# Lab notebook: antibody mutants against a cupin domain-containing protein

Target, a cupin domain-containing protein from Pseudomonadota: MPIKLEITIPPHTALPWHQHPVPNTAYVVSGELTVEDRLSGKSLKVSAGQAFAESVNASHRGVTGDKEAVVIVTYSGVEEIPLSIPDKGEKAEFEHIK

Starting Fv, heavy then light chain, each numbered sequentially from its own first residue: VH: QVQLVQSGAEVKKPGSSVKVSCKASGGTFRNSVVSWVRQAPGQGLEWMGWIVPIFGLANYAQKFQGRVIITADESSNTAYMELNSLKSEDTAVYYCAKPSPGPDDATISLNGLGWEIWGQGTMVTVSS VL: DIVLTQTPLSLPVSLGDQASISCRSSQSLLYSNGNNYLHWYLQKPGQSPKLLIYKASNRASGVPDRFSGSGSGTDFTLKISRVEAEDLGVYFCSQDLYSFTYTFGAGTKLELK

Co-folded model of the target and the binder:
């Protein structure tokens, strides 16, 4: 049974860098989210009504700009494997940016 | 149906740490959000942070950033709040709280539900 | 952080009185889905807080209909149509508009004259 997490993100906010051992799908309900890849430095802007697959075992994060965002993340978490692994040394907090 | 039972009162010296437990029974634990709130004597409520046990995902209020660690053990249905570098102003009752389960327990909402289920509170006294 | 300001801080009443408690938010709590993410709790002496009203106007399970919540955006009100002895204690408003920072008002103590 997939587990869904609904997240409401304020403007100018970066989620912690993290990675997943299994594939996840994220859907932007409202607003927009920039997804950043830590190693490559590449980013992808995702607007309301769009979905994207989160990278497996690659560190990434979501970042909001001037608008708040609502995101639903669908996890296939029926295994004993952790669904989200924060990067080593990363704080379990969300950062206000800009 | 769901109950949250917290560990007993503690007396601590300044500079030490405390770890309060919050055990869920009579319902689901891993698919919920557990928040920690404190209340200094004669004062109001102050949110400290939350954890989503199934994801191992925690978030902290800025005031406590760097001093608080919130964890969960799914095998025992227990959340923990550890507060480090204690000061006299950390003397308070510490509560864990969570929303009631919705009819669809496959979706976890971090906000919008209010907290219907509260632990009994744990008094932590910090005195020199 | 979103600041919630409650007035009054102390509200002396006689049993049977109507009581009204205000909560004002430093920014709108009205979310794009039409809901106001403001909640009311009652804390009796020596007890944990108890949820009374969620999303500004919805009574939680088991809460008597003499309690009602109203308001939208930045201004919210909790009303008790006829105060009973069991209603005495401290009332808190809270907000959870975003997933990452939750705040409470300072509380309003409802007490006998």
């Amino acid at each position: 049974m997939p587990i869904k997490l609904e997240i409401t993100i304020p403007p100018h906010t970066a989620l912690p860098w993290h990675q997943h051992p299994v594939p996840n799908t994220a859907y932007v309900v409202s607003g927009e989210l920039t997804v950043e890849d830590r190693l490559s430095g590449k980013s992808l802007k995702v607007s309301a009504g769009q979905a994207f697959a989160e990278s497996v075992n690659a560190s990434h994060r979501g970042v909001t700009g001037d608008k708040e965002a609502v995101v639903i993340v669908t996890y296939s978490g029926v295994e004993e494997i952790p669904l989200s692994i924060p990067d080593k040394g990363e704080k379990a907090e969300f950062e206000h940016i800009k | 149906q769901v109950q949250l039972v917290q560990s007993g009162a503690e007396v601590k010296k300044p500079g030490s740490s405390v770890k309060v437990s919050c055990k869920a029974s009579g319902g689901t634990f891993r698919n919920s959000v557990v928040s920690w709130v404190r209340q200094a004597p004669g004062q109001g409520l102050e949110w400290m942070g939350w954890i989503v046990p199934i994801f191992g995902l925690a978030n902290y209020a800025q005031k406590f950033q760097g001093r608080v660690i919130i964890t969960a053990d799914e095998s025992s249905n227990t959340a923990y709040m550890e507060l480090n570098s204690l000061k006299s102003e950390d003397t308070a009752v510490y509560y864990c709280a969570k929303p009631s389960p919705g009819p669809d327990d496959a979706t976890i909402s971090l906000n919008g539900l209010g907290w219907e289920i509260w632990g009994q509170g744990t008094m932590v006294t910090v005195s020199s | 952080d979103i600041v919630l300001t409650q007035t009054p801080l102390s509200l002396p009443v006689s049993l049977g009185d109507q009581a009204s408690i205000s909560c004002r938010s430093s920014q709108s709590l009205l979310y794009s889905n039409g809901n106001n993410y403001l909640h009311w709790y009652l804390q009796k002496p020596g007890q944990s807080p108890k949820l009374l009203i969620y999303k500004a106007s919805n009574r939680a399970s088991g809460v008597p209909d003499r309690f009602s919540g109203s308001g939208s955006g930045t201004d919210f009100t909790l009303k008790i149509s006829r105060v009973e002895a069991e209603d005495l204690g401290v009332y808190f408003c809270s907000q959870d508009l975003y997933s990452f920072t939750y705040t409470f008002g300072a509380g309003t103590k409802l007490e006998l004259k």

No binding experiment backs anything below: the structures and the outcomes are both computed, and should be read as predictions.

## 1. Heavy I54G, light S32A

In our computational screen, heavy I54G with light S32A was predicted to leave binding about unchanged, so the template stayed as it was. Heavy I54, in CDR-H2, had rested against target I3 and L83. G54 has no side chain to do this; it lost I3 and kept only a faint touch on L83. Light S32, in CDR-L1, had no steady contact with the target, and neither did A32. The loss at 54 was perhaps tolerated because neighbouring heavy F55 still covered both I3 and L83.

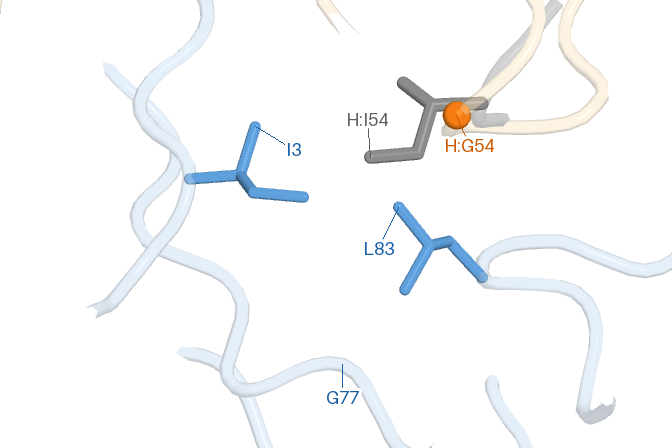
Close-up of heavy I54G with target I3, G77 and L83; the old side chain is gray, the new one orange and the target's residues blue. Only one of the repeated predictions is pictured each time, with dashes for its possible hydrogen bonds; the description keeps to bonds found in a majority of the models.

## 2. Heavy L110M, light S99L

Introducing heavy L110M and light S99L gave a large predicted decline in binding, and the template was kept. Heavy L110, in CDR-H3, had sat on target L5 and I7, a greasy stretch of strand. Light S99, in CDR-L3, had paired with target T8 backbone to backbone, and its side chain had also hydrogen-bonded to the T8 backbone. The mutant's pose could not be trusted, so its new contacts are unknown. L99 has no hydroxyl to replace the side-chain bond, which may have contributed, but the two mutations were not separated.

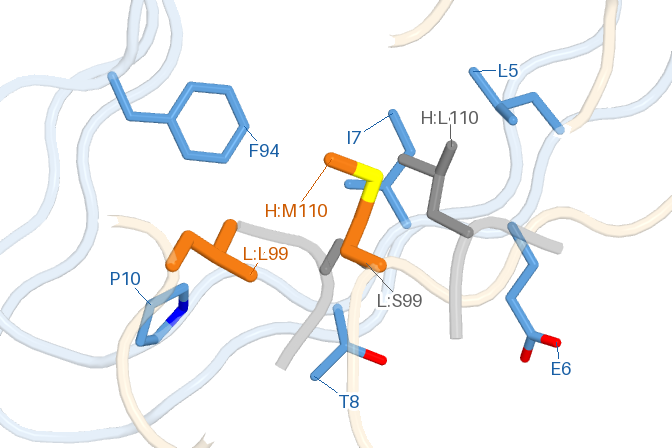
Close-up of heavy L110M and light S99L with target L5, E6, I7, T8, P10 and F94.

## 3. Heavy L110R, light S32L

The interface with the target after heavy L110R and light S32L was plausibly far less stable, by prediction, and the template did not change. L110 had again been the nonpolar partner of target L5 and I7, while light S32 had no steady contact to lose. The modelling gave no reliable placement for either new side chain. A charged R beside L5 and I7 is a likely mismatch, though L32 arrived with it and may share the blame.

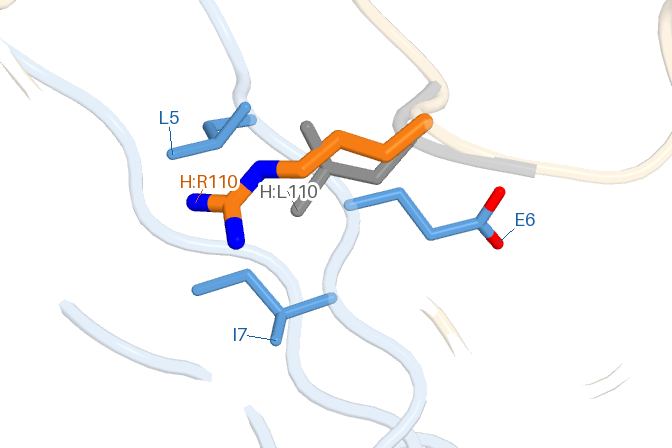
Close-up of heavy L110R with target L5, E6 and I7.

## 4. Heavy F55Y, light Y98F

In our computational screen, heavy F55Y with light Y98F was predicted to leave binding about the same, and the template was retained. Heavy F55, in CDR-H2, had packed among target I3, L5, Y75 and L83. Y55 kept all of these and added a hydrogen bond to the I3 backbone. Light Y98, in CDR-L3, had covered T8, I9, P10 and E68 and hydrogen-bonded to E68. F98 lost that bond but kept the packing and reached P11 as well. Elsewhere heavy N31 gained I3 and light F100 lost L15. Both mutations preserved an aromatic ring, which may be why little changed.

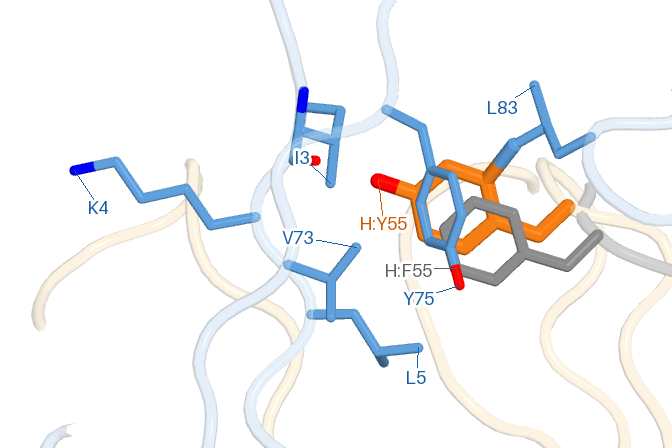
Close-up of heavy F55Y with target I3, K4, L5, V73, Y75 and L83.

## 5. Heavy I54L, heavy L57V

Introducing heavy I54L and heavy L57V gave a predicted decline in binding, so the template stood. Both positions lie in CDR-H2. I54 had touched target I3 and L83; L54 kept only I3. L57 had grazed L5, whereas V57 grazed A92 instead. Heavy Q65, a framework residue, also lost its contact with E93. These changes do not fully explain the drop: G54 had kept even less contact in an earlier mutant without a predicted penalty.

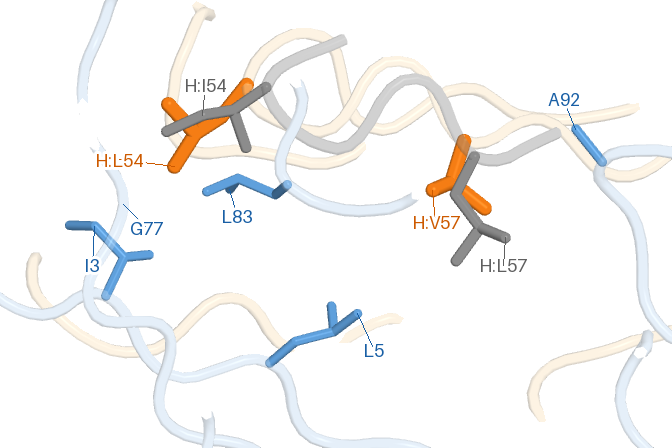
Close-up of heavy I54L and heavy L57V with target I3, L5, G77, L83 and A92.

## 6. Heavy L110E, light Y98F

The interface with the target after heavy L110E and light Y98F was plausibly far less stable, by prediction, and the template was kept. L110 had lain against target L5 and I7; Y98 had packed around T8, I9, P10 and E68 and bonded to E68. No dependable pose emerged for the mutant. Y98F had already appeared in a mutant predicted to bind about as well as this same template, so suspicion falls mainly on E110. A negative charge in place of a nonpolar side chain would suit L5 and I7 poorly.

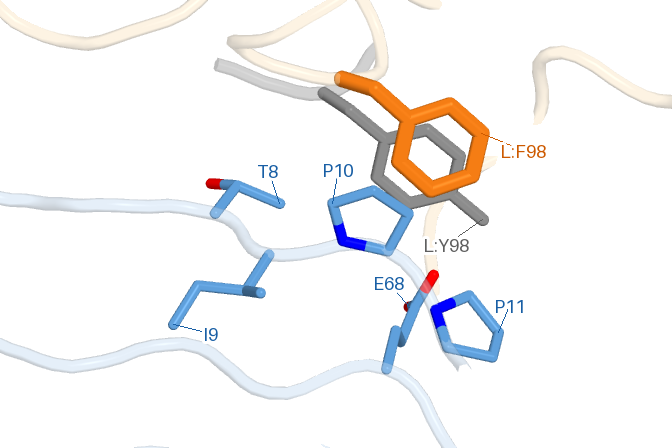
Close-up of light Y98F, laid onto the earlier design's pose, with target T8, I9, P10, P11 and E68.

## 7. Heavy T107P, light Y98F

In our computational screen, heavy T107P with light Y98F was predicted to leave binding about unchanged, and the template was not replaced. Heavy T107, in CDR-H3, had rested on target K4, and P107 did too. F98 kept P10 and E68 but lost T8, I9 and the hydrogen bond to E68. Around them, heavy A106 lost its backbone pairing with K4 while the backbone of heavy D105 gained a hydrogen bond to K4. Heavy N59 lost F94 and light F100 lost L15. The new bond at K4 may have offset part of these losses.

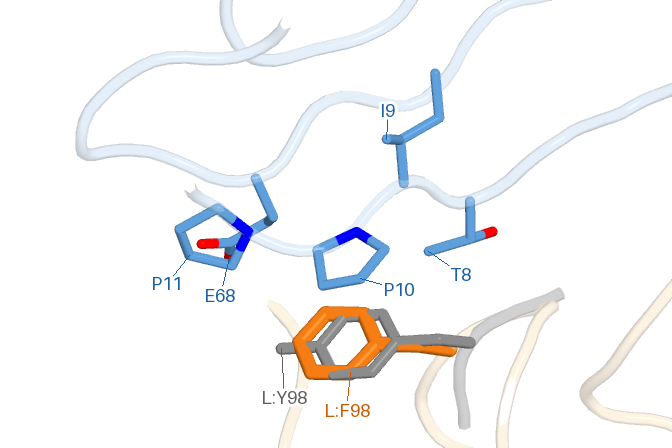
Close-up of light Y98F with target T8, I9, P10, P11 and E68.

## 8. Heavy F55W, heavy L110V

Introducing heavy F55W and heavy L110V gave a predicted decline in binding, and the template remained in place. F55 had filled the space among target I3, L5, Y75 and L83, and L110 had covered L5 and I7. The mutant's pose was too uncertain to say what replaced those contacts. W is bulkier than F and V is smaller than L, so poor fit at either site is a reasonable guess. The pair cannot show which mattered.

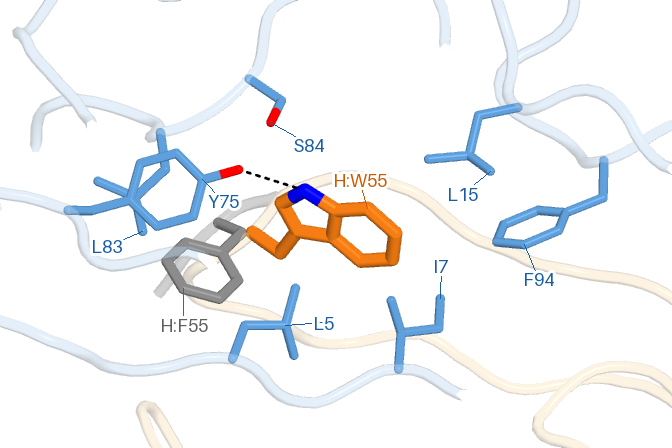
Close-up of heavy F55W with target L5, I7, L15, Y75, L83, S84 and F94.

## 9. Heavy A106N, heavy S109R

The interface with the target after heavy A106N and heavy S109R was plausibly more stable, by prediction, and both mutations were carried into the template. In CDR-H3, A106 had paired with the target K4 backbone. N106 kept that pairing, and its side chain added a hydrogen bond to the M1 backbone. S109 had hydrogen-bonded to E6; R109 packed on E6 and formed a salt bridge with it. Heavy L110 lost I7 in the process. Opposite charges at R109 and E6 probably helped, but N106 came along too, so the gain belongs to the pair.

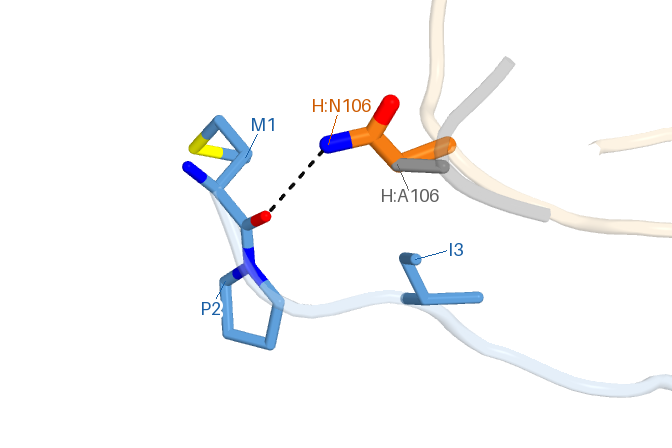
Close-up of heavy A106N with target M1, P2 and I3.

## 10. Light S32G, light S99T

In our computational screen, light S32G with light S99T was predicted to weaken binding, so the template from the A106N and S109R mutant was kept. S32 had only grazed target S30, and G32 made no steady contact. S99 had bonded to the T8 backbone through both its own backbone and its side chain. T99 kept both bonds and added packing on I7 and T8. Elsewhere the backbone of heavy D105 gained a hydrogen bond to K4, while heavy R109 no longer packed on E6. The contacts leave the decline largely unexplained.

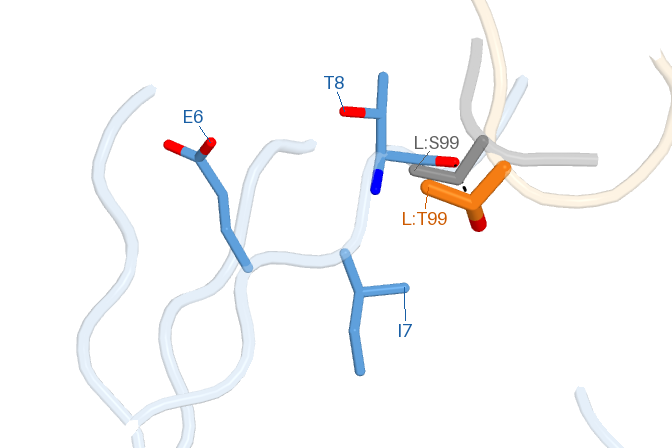
Close-up of light S99T with target E6, I7 and T8.

## 11. Heavy A58D, heavy N111I

Introducing heavy A58D and heavy N111I gave a large predicted decline in binding, and the template held. A58, in CDR-H2, had only brushed target A92. N111, in CDR-H3, had hydrogen-bonded to T8. The mutant's arrangement at the target could not be modelled with confidence. D58 would place a charge near nonpolar A92, a possible cost, but the contributions of D58 and I111 were not separated.

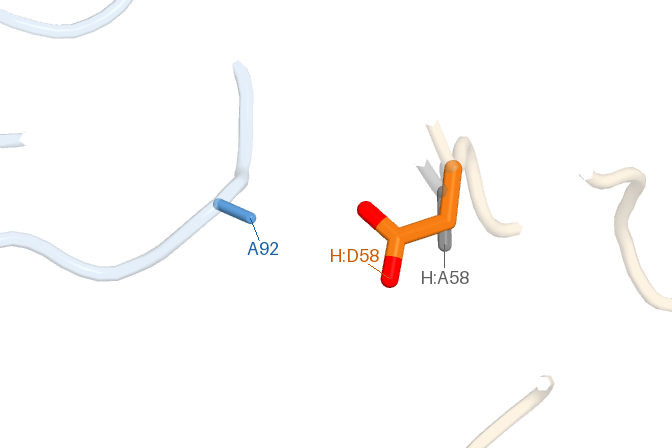
Close-up of heavy A58D, laid onto the earlier design's pose, with target A92.

## 12. Heavy R30K, light S32G

The interface with the target after heavy R30K and light S32G was plausibly about as stable as before, by prediction, and the template did not move. Heavy R30, in CDR-H1, had no steady target contact, nor did K30. Light S32 gave up only its faint touch on target S30. With so little contact at stake, a small effect is unsurprising. Because S32G was tolerated here, S99T becomes the likelier source of the decline when those two were paired.

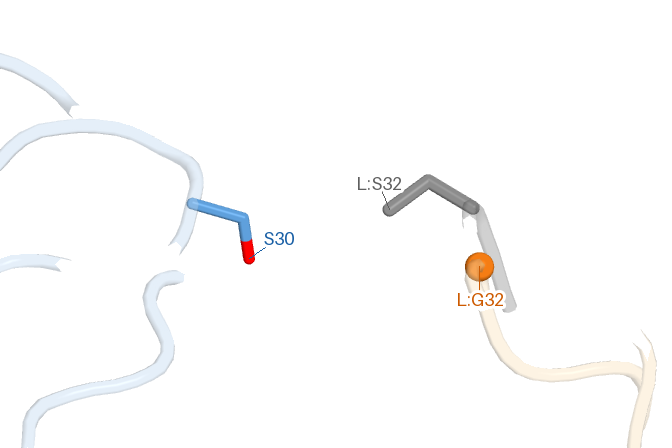
Close-up of light S32G with target S30.

## 13. Heavy T107Q, heavy I108H

In our computational screen, heavy T107Q with heavy I108H was predicted to weaken binding greatly, and the template was kept. T107 had rested on target K4. I108, its neighbour in CDR-H3, had packed on I3 and L5 while its backbone paired with K4 and E6. No convincing pose was found for the mutant. H108 is more polar than I and probably suits I3 and L5 less well, though Q107 may have contributed.

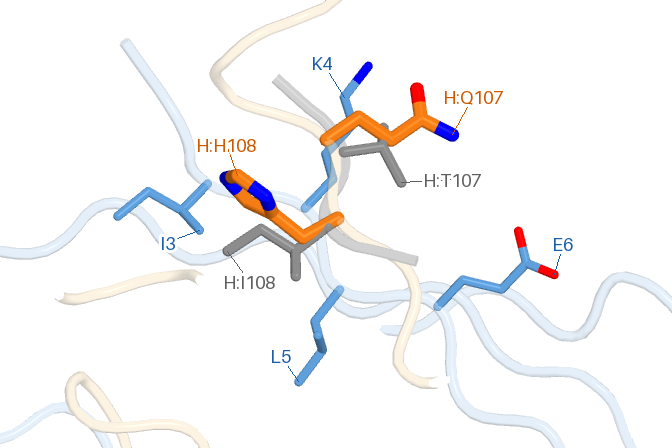
Close-up of heavy I108H and heavy T107Q with target I3, K4, L5 and E6.

## 14. Light L97Q, light Y98V

Introducing light L97Q and light Y98V gave a large predicted decline in binding, and the template stayed. L97, in CDR-L3, had barely met target T8. Y98 had covered T8, I9, P10 and E68 and hydrogen-bonded to E68. The mutant's placement was unreliable. V98 has neither the ring nor the hydroxyl of Y; since F98 had been tolerated, the missing ring is the likelier problem, with Q97 an unresolved partner.

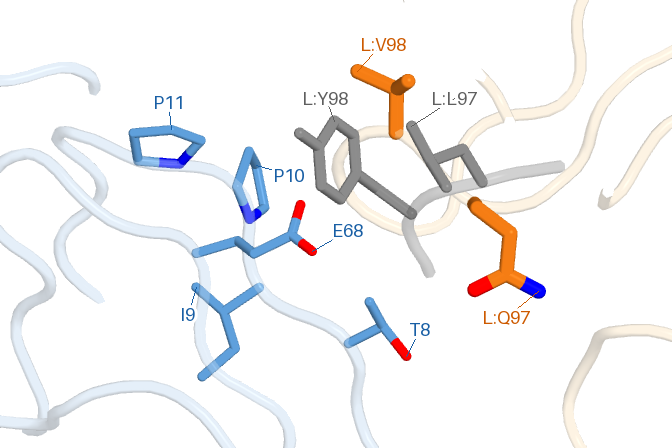
Close-up of light Y98V and light L97Q, laid onto the earlier design's pose, with target T8, I9, P10, P11 and E68.

## 15. Heavy F55L, light L97K

The interface with the target after heavy F55L and light L97K was plausibly more stable, by prediction, and both mutations joined A106N and S109R in the template. L55 kept target L5, Y75 and L83 but gave up I3. L97 had made only a faint contact with T8, whereas K97 formed a salt bridge with E68. That new pairing of opposite charges is a plausible source of the gain, although F55L was not tested apart from it.

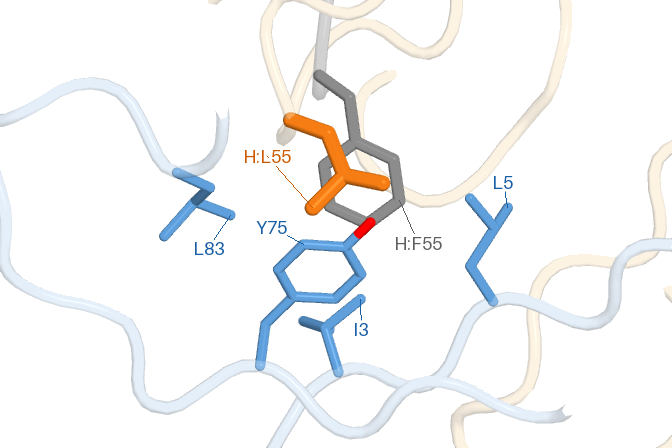
Close-up of heavy F55L with target I3, L5, Y75 and L83.

## 16. Heavy W115L, light Y31H

In our computational screen, heavy W115L with light Y31H was predicted to strengthen binding, and both mutations entered the template. Heavy W115, in CDR-H3, had no steady target contact, and neither did L115. Light Y31, in CDR-L1, had packed on target T8, E68 and V70. H31 kept T8 and V70, lost E68 and gained a hydrogen bond to T8. Light S32 also gained a hydrogen bond to S30, while heavy N111 lost its bond to T8. The new polar contacts may have helped, but any indirect effect of L115 remains unresolved.

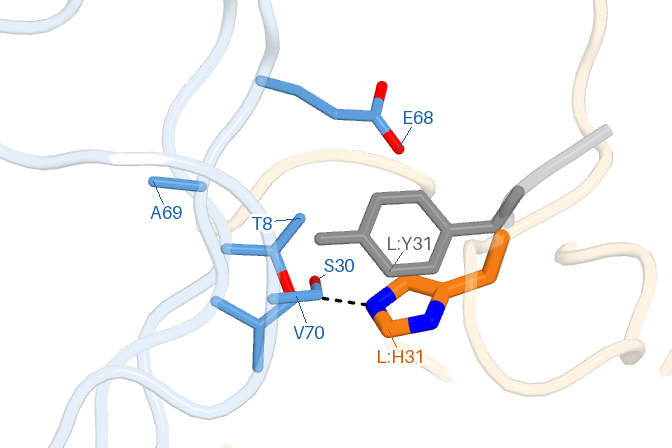
Close-up of light Y31H with target T8, S30, E68, A69 and V70.

## Final design

The best design was this last mutant, carrying heavy F55L, A106N, S109R and W115L with light Y31H and L97K. It was predicted to bind far better than the starting antibody, with a confidently modelled interface.

Final Fv, heavy then light chain: VH: QVQLVQSGAEVKKPGSSVKVSCKASGGTFRNSVVSWVRQAPGQGLEWMGWIVPILGLANYAQKFQGRVIITADESSNTAYMELNSLKSEDTAVYYCAKPSPGPDDNTIRLNGLGLEIWGQGTMVTVSS VL: DIVLTQTPLSLPVSLGDQASISCRSSQSLLHSNGNNYLHWYLQKPGQSPKLLIYKASNRASGVPDRFSGSGSGTDFTLKISRVEAEDLGVYFCSQDKYSFTYTFGAGTKLELK

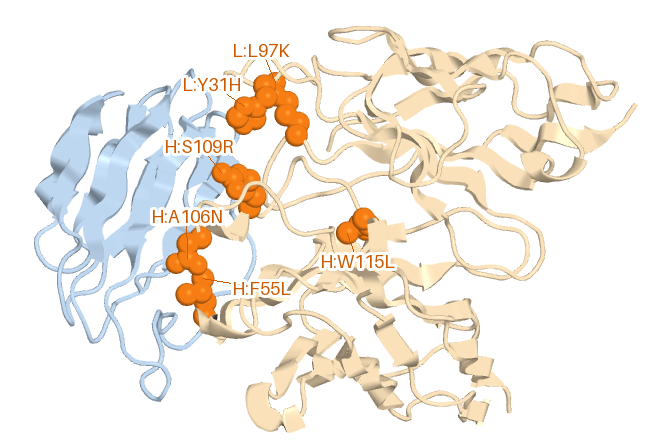
The whole final complex, with the target pale blue, the binder pale orange and the side chains that differ from the start shown as orange spheres.

## What this target wants from a binder

The predictions favor a heavy-chain CDR-H3 that lies along the target's I3 to I7 strand. Heavy I108 should stay nonpolar against I3 and L5 while its backbone pairs with K4 and E6. Heavy L110 is best left alone: M, R, E and V all accompanied predicted declines. The case against E is clearest, because its partner, Y98F, was tolerated elsewhere. Heavy 55 wants a nonpolar or aromatic side chain near L5, Y75 and L83; Y was tolerated and L was in an improved pair, while W remains doubtful.

The target's acidic residues favor basic partners at the right positions: heavy R109 for E6 and light K97 for E68. Both came within improved pairs, so their individual shares are unknown. Heavy N106 is worth keeping with R109 for its polar contact with the start of the target chain.

On the light chain, an aromatic residue at 98 suits T8, I9, P10 and E68; F could replace Y, while V was in a poor pair. Light S99 is best kept for its bonds to the T8 backbone, since L and even T accompanied declines. Light H31 adds a polar contact to T8, with its benefit still tied to heavy L115. Above all, the predictions advise against putting charge between L5 and I7, and against assuming that a mutation which preserves contacts will preserve binding.